# Side-chain replacements in a minibinder against an AraC family regulator

A lysine formed the most distinctive landmark of the target site, hydrogen-bonding to successive parts of the binder's backbone. It belonged to an AraC family transcriptional regulator from Synechococcaceae, of which the sequence studied may be a single domain. All structures were computer models, and all effects on binding were predicted from them rather than measured.

Target sequence: MAYTAQPLDRYEGHRIILKAIHYFSEHYAEALTIPKLSRDLRISLIHLEAAFDLLKGKTAHQALIDYRLSRLCDQMSHDPSAHIGQLLARCGLQDEGHSLFSAFHHANEAFISCFGIDLVEFHQQCCLAELARLQRPQGPFSDDSAPLHGTPSHQTRLMTRFHRPV

Starting 68-residue minibinder: SAVEELAEFLEKKAKEIEENKPSEEEIREIKRKGADEFFLFSSSGKNRRALFRIYREFLFRVALFRSQ

Modelled complex:
Amino acid sequence: MAYTAQPLDRYEGHRIILKAIHYFSEHYAEALTIPKLSRDLRISLIHLEAAFDLLKGKTAHQALIDYRLSRLCDQMSHDPSAHIGQLLARCGLQDEGHSLFSAFHHANEAFISCFGIDLVEFHQQCCLAELARLQRPQGPFSDDSAPLHGTPSHQTRLMTRFHRPV
Amino acid sequence: SAVEELAEFLEKKAKEIEENKPSEEEIREIKRKGADEFFLFSSSGKNRRALFRIYREFLFRVALFRSQ
């Protein structure tokens, strides 16, 4: 029976990836292991890894990290002033027993690999977007707006949280 | 193309937020769907910067609608 050596076709691989995405969306922040993913989806480790290799060019674990990084982007853009350690922990990117610097370093390396920019650069962009939101173009009421919106302290605090000289 | 498909999906989701002023729970769900779709189309090294720019734009548009 030659079909037992057949590589996973793209159609079945796509179905596996969709199941994995749904699972990640519910469990990404937990201490999730790939063997647990395999058991819970009732998909063998061999087929699971073959699907990720075929369709994503990465391991299932690398894919989980990348999913966590996309949720980090979401949370960081929502709350740019949040402490980075809290954001990493909420996304399952802060392992117990690892320093914040180690966790940030590993997340940043994965962020560059996955997205093509570094995490510090993305955070700066989040802070700039927050500054723009707070300065808002002043819609209809901004045409006669008072100058009370000149206080820089909030925007300055956002920028200084991640621009420490280290 | 994956870039065009993601851009269309995320544009639709951002417009849902801008036009309907959804609850915080609904916004969280729309952001989750955006993240899931971005993950679905992303692959190692290929189009990663273009796909990420599209996703980032979506995140920043959505951020305009958060309270304080």

Near this lysine, target K56, the binder's second helix placed F39 and L40 against a largely hydrophobic surface around target I21. Its third helix ran past target S70, C73 and F122 towards R133. Each round made one replacement in the template, meaning the best design up to that point.

## Round 1: Y55Q

With Y55Q introduced, the predicted affinity of the binder for the target fell sharply. The tyrosine, in the third helix, had rested against target S70 and hydrogen-bonded to its backbone. Glutamine can also donate hydrogen bonds, but may have lacked the reach and rigidity needed here. The variant could not be placed reliably on the target, and Y55 was retained.

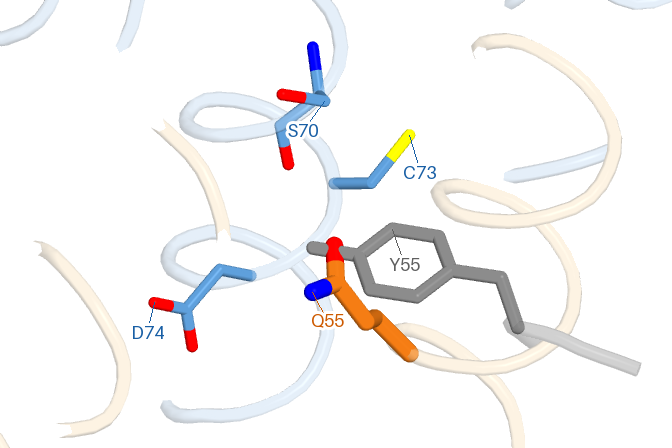
Y55Q laid onto the template's pose, with the old side chain in gray, the new one in orange and target S70, C73 and D74 in blue. Only one of the repeated predictions is pictured each time, with dashes for its possible hydrogen bonds; the text counts only contacts that most of the models share.

## Round 2: L40Y

Modelling L40Y suggested better binding to the target. Like leucine, tyrosine lay against target L18 and I21 and bonded through its backbone to K56, but it also reached I17 and hydrogen-bonded to H14. A ring with a polar tip plausibly suited this hydrophobic patch bordered by histidine. Elsewhere, binder R66 exchanged its salt bridge with target E130 for a hydrogen bond to H78, and binder R56 and F60 lost some packing. The variant became the template.

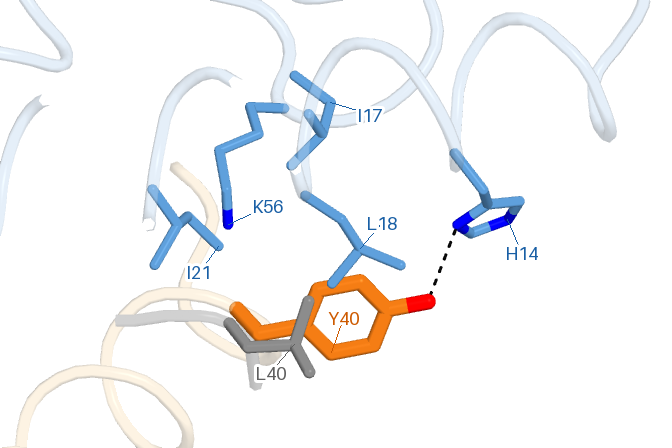
L40Y beside target H14, I17, L18, I21 and K56.

## Round 3: Y55H

With Y55H applied, computed binding to the target was greatly reduced. Histidine only grazed target S70 and C73, without tyrosine's hydrogen bond to the S70 backbone. The binder shifted, losing the salt bridge from its K31 to target D74 and the packing of its A35 and F39 against target R71 and F24, respectively. As with glutamine, a shorter polar side chain apparently could not hold the helix in place, so Y55 stayed.

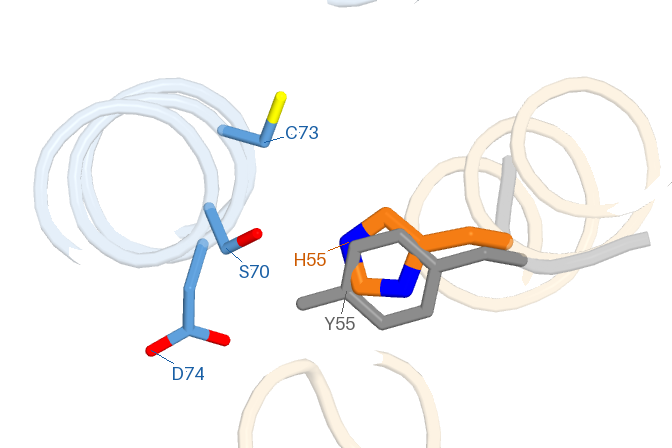
Y55H beside target S70, C73 and D74.

## Round 4: E8G

The predicted outcome of E8G was a complex of about the same stability. Neither residue at this first-helix position made lasting contact with the target, although a few contacts rearranged elsewhere. Glycine generally weakens helices, but no such cost was evident here. The template was unchanged.

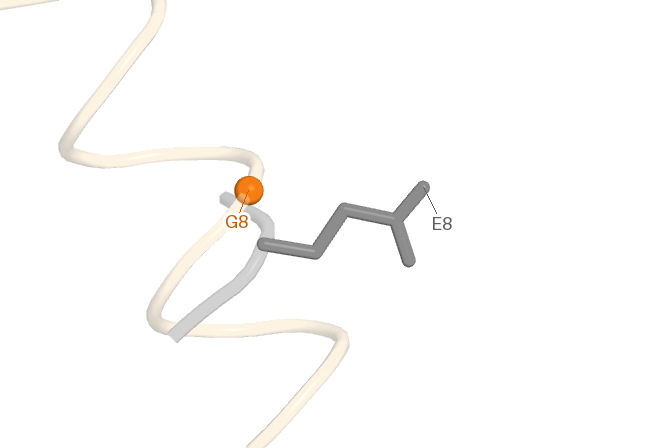
E8G, with no target residue near enough to draw.

## Round 5: F39Y

Relative to the template, F39Y was predicted to disfavor complex formation strongly. This second-helix phenylalanine had been surrounded by target I21, F24, K56, A63, D66 and Y67, with its backbone bonded to K56. The variant yielded no dependable binding geometry and was discarded. Since tyrosine adds only a hydroxyl, the pocket probably lacked either the room or a hydrogen-bonding partner for it.

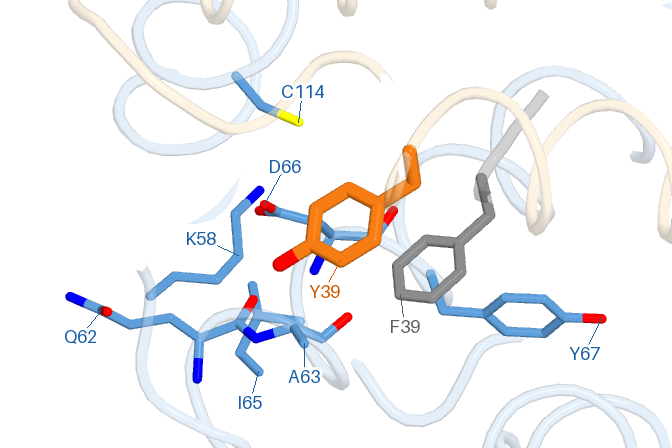
F39Y laid onto the template's pose, among target residues including A63, D66 and Y67.

## Round 6: F41Y

With F41Y introduced, the modelled affinity held roughly steady. Both rings merely brushed target K56, so the added hydroxyl presumably met little constraint at this second-helix position. Among the changes elsewhere, binder Y55 ceased to pack against target S70. The replacement was not carried forward.

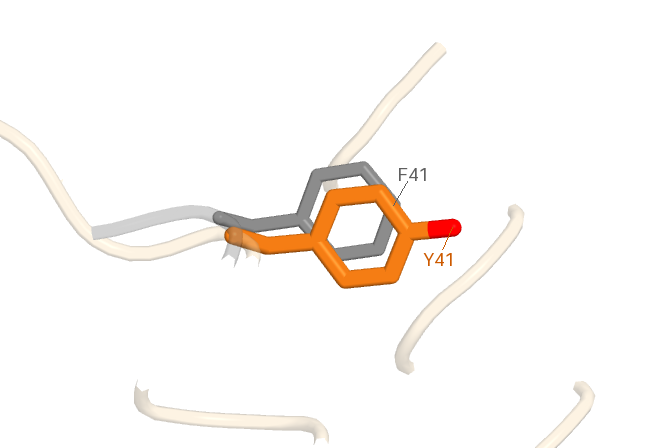
F41Y, with no target residue close enough to be shown.

## Round 7: F52R

Modelling F52R suggested far poorer binding to the target. From the third helix, phenylalanine had occupied a hydrophobic pocket formed by target C73, F111, F115, I117 and F122. Arginine would have brought a charge into a lining with nothing to compensate it, which may explain why no convincing complex emerged. The template kept F52.

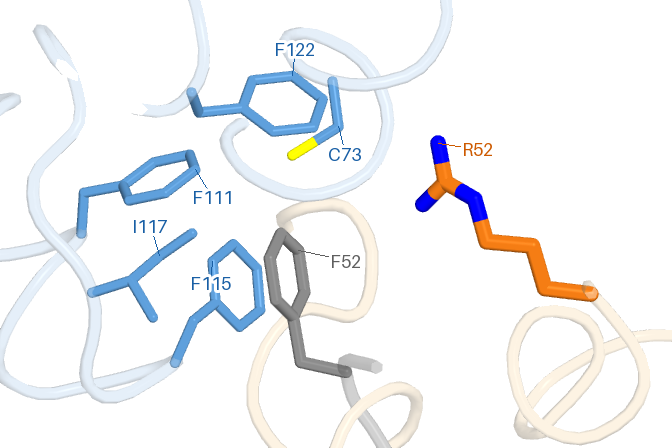
F52R laid onto the template's pose, with target C73, F111, F115, I117 and F122.

## Round 8: R66S

With R66S applied, binding was predicted to be maintained. Arginine, in the binder's terminal loop, had leaned on target H78 and hydrogen-bonded to it, whereas serine scarcely reached it. These peripheral interactions therefore seemed to contribute little. In the absence of a gain, R66 remained.

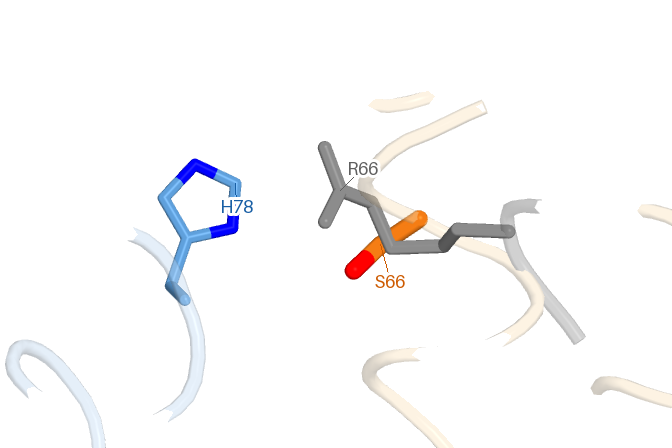
R66S beside target H78.

## Round 9: F60L

The computed outcome of F60L was essentially unchanged stability. Leucine preserved this third-helix position's packing against target Q125 and C126 but gave up S77 and F122, while binder R66 lost its hydrogen bond to target H78. A smaller hydrophobic group appeared sufficient here, though it was not adopted.

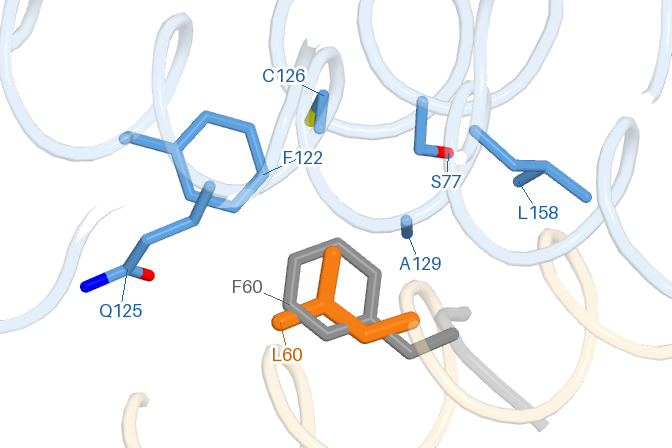
F60L among target residues including S77, F122, Q125 and C126.

## Round 10: K31R

Relative to the template, K31R seemed to favor complex formation in the models. Lysine, in the second helix, had packed against target D74 and formed a salt bridge with it. Arginine kept both interactions and added packing and a hydrogen bond with target H78, probably because its broad guanidinium group could span the two residues. Elsewhere, binder R66 regained its salt bridge with target E130, close to the like-charged R133, and several packing contacts changed. K31R joined L40Y in the template.

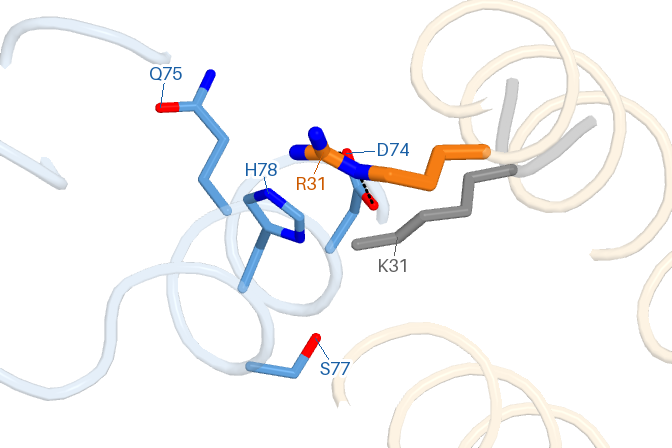
K31R beside target D74, Q75, S77 and H78.

## Round 11: E8G

With E8G introduced into the updated template, predicted affinity again held steady. Position 8 still had no persistent partner on the target, consistent with the first helix lying outside the interface. Glutamate was retained.

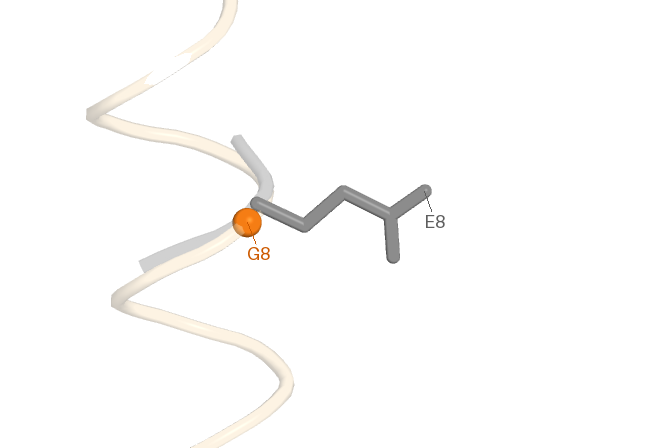
E8G, with no target residue within drawing distance.

## Round 12: K33R

Modelling K33R suggested unchanged binding. The chemistry matched that of K31R on the same helix, but neither lysine nor arginine engaged the target steadily from position 33. Arginine's advantage thus appeared to depend on having partners within reach, and K33 stayed.

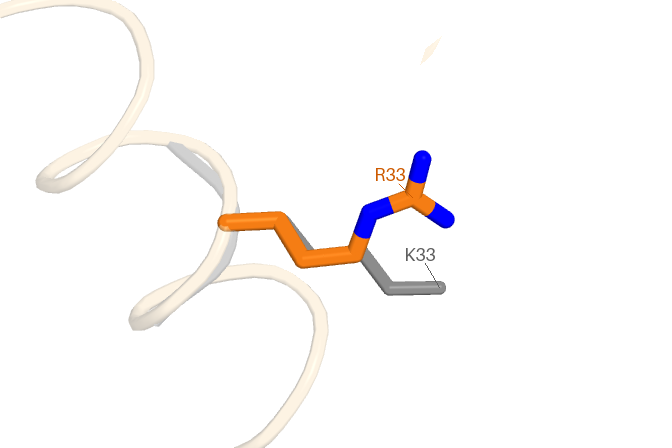
K33R, with no target residue near enough to appear.

## Round 13: E37A

With E37A applied, binding was expected to be maintained. Although it lay between the binder's interface residues D36 and F38, glutamate had no stable target contact, and neither did alanine. Binder F60 recovered its packing against target F122 without evident benefit, and the template stood.

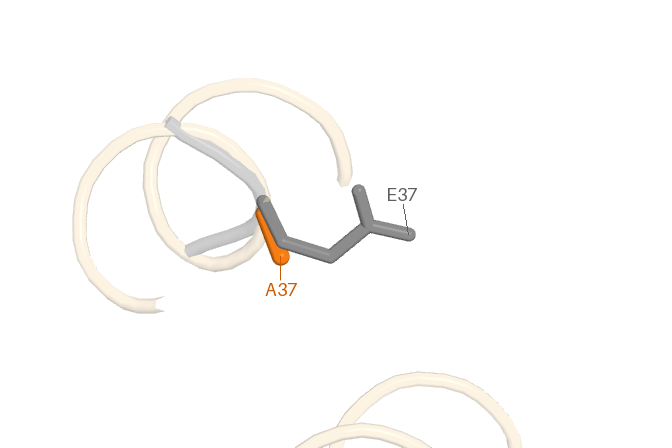
E37A, with no target residue close enough to include.

## Round 14: L64E

The predicted outcome of L64E was a complex about as stable as before. Late in the third helix, glutamate lay against target R133, as leucine had, and added a salt bridge to R136. The charge suited these basic neighbours, but the cost of partly desolvating it may have offset the attraction. L64 was kept.

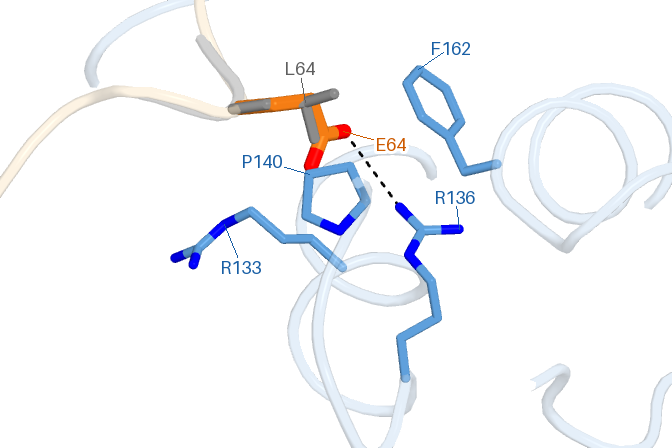
L64E beside target R133, R136, P140 and F162.

## Round 15: Y40S

Relative to the template, Y40S strongly disfavored complex formation in the predictions. Tyrosine had covered target I17, L18 and I21 while hydrogen-bonding to H14; the serine variant found no reliable placement and was dropped. Since leucine had served here and tyrosine had improved on it, hydrophobic bulk was probably the primary requirement, with a hydroxyl useful only on a side chain long enough to reach the histidine.

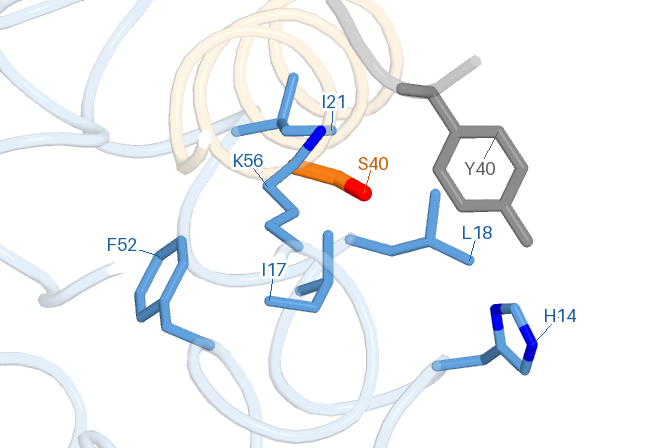
Y40S laid onto the template's pose, with the target's H14, I17, L18, I21, F52 and K56.

## Round 16: K15R

With K15R introduced, computed affinity stayed about level. The replacement conserved a positive charge on the first helix, where neither side chain had sustained contact with the target. It was not taken forward.

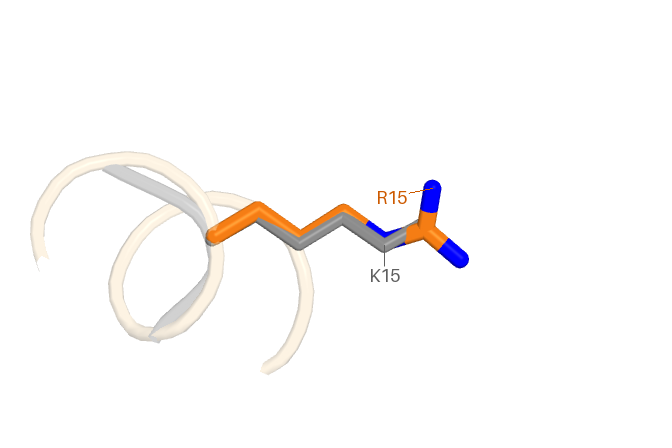
K15R, with no target residue sufficiently close to draw.

## Round 17: S42E

Modelling S42E suggested much the same binding as before. In the template, this second-helix serine only skimmed target K56. Glutamate bonded to K56 through its backbone and formed a salt bridge with target K58, but also approached the target's negatively charged D66. Attraction and repulsion may have cancelled, and S42 remained.

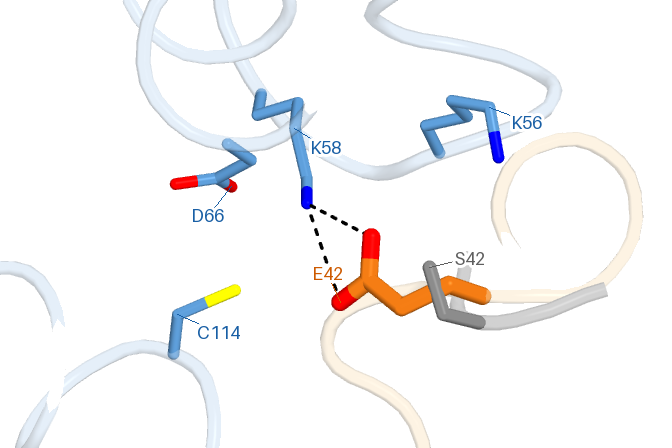
S42E beside target K56, K58, D66 and C114.

## Round 18: R66E

With R66E applied, predicted binding was maintained. Arginine had rested on target H78, bonded to its backbone and paired with E130, at the price of lying near R133. Glutamate kept only hydrogen bonding with H78, shedding both the favorable and the unfavorable charge interaction, while some packing was gained elsewhere. Together with R66S, this implied a permissive loop position. The template was left as it was.

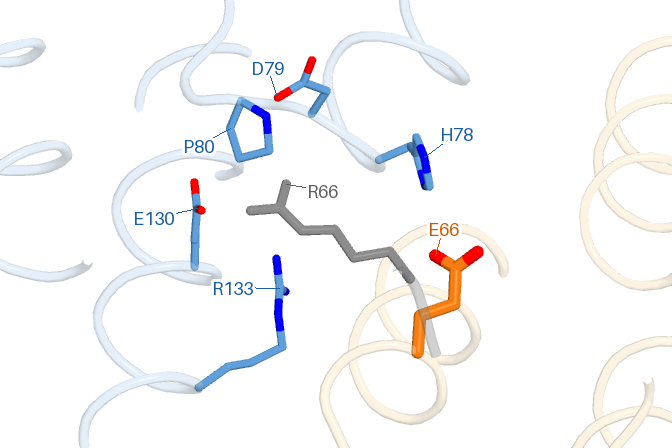
R66E beside target H78, D79, P80, E130 and R133.

## The resulting design and the target's preferences

The best design overall carried K31R and L40Y. It was predicted to bind better than the starting minibinder, and its interface was modelled with confidence.

Final sequence: SAVEELAEFLEKKAKEIEENKPSEEEIREIRRKGADEFFYFSSSGKNRRALFRIYREFLFRVALFRSQ

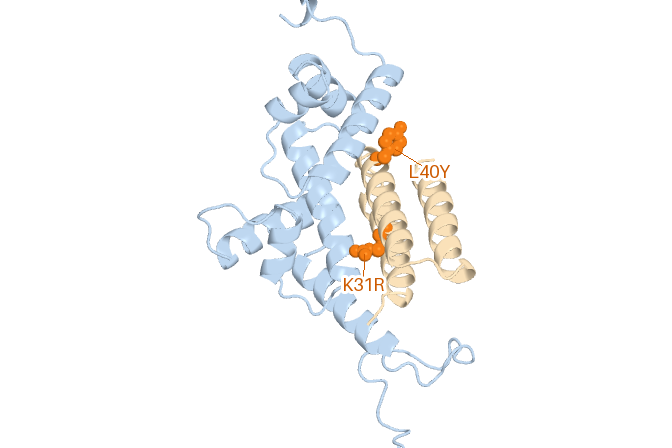
The whole final complex, with the target in pale blue, the binder in pale orange and the K31R and L40Y side chains as orange spheres.

The predictions favored an interface carried by aromatic side chains at binder positions 39, 40, 52 and 55. Phenylalanine suited position 39, beside target F24 and Y67, and position 52, in the pocket around target F111 and F115. Tyrosine was preferred where a hydrogen-bonding partner lay within reach: target H14 for position 40, and the target S70 backbone for position 55. At position 31, arginine spanning target D74 and H78 was favored over lysine.

Replacements away from the interface, or at binder positions 41, 42, 60, 64 and 66, made little predicted difference, even when they added a salt bridge. Other contacting binder residues, including D36, F38, R56 and L59, went untested. The changes to avoid, according to the predictions, were a hydroxyl on the ring at position 39, a positive charge at 52, and smaller polar side chains at 40 or 55.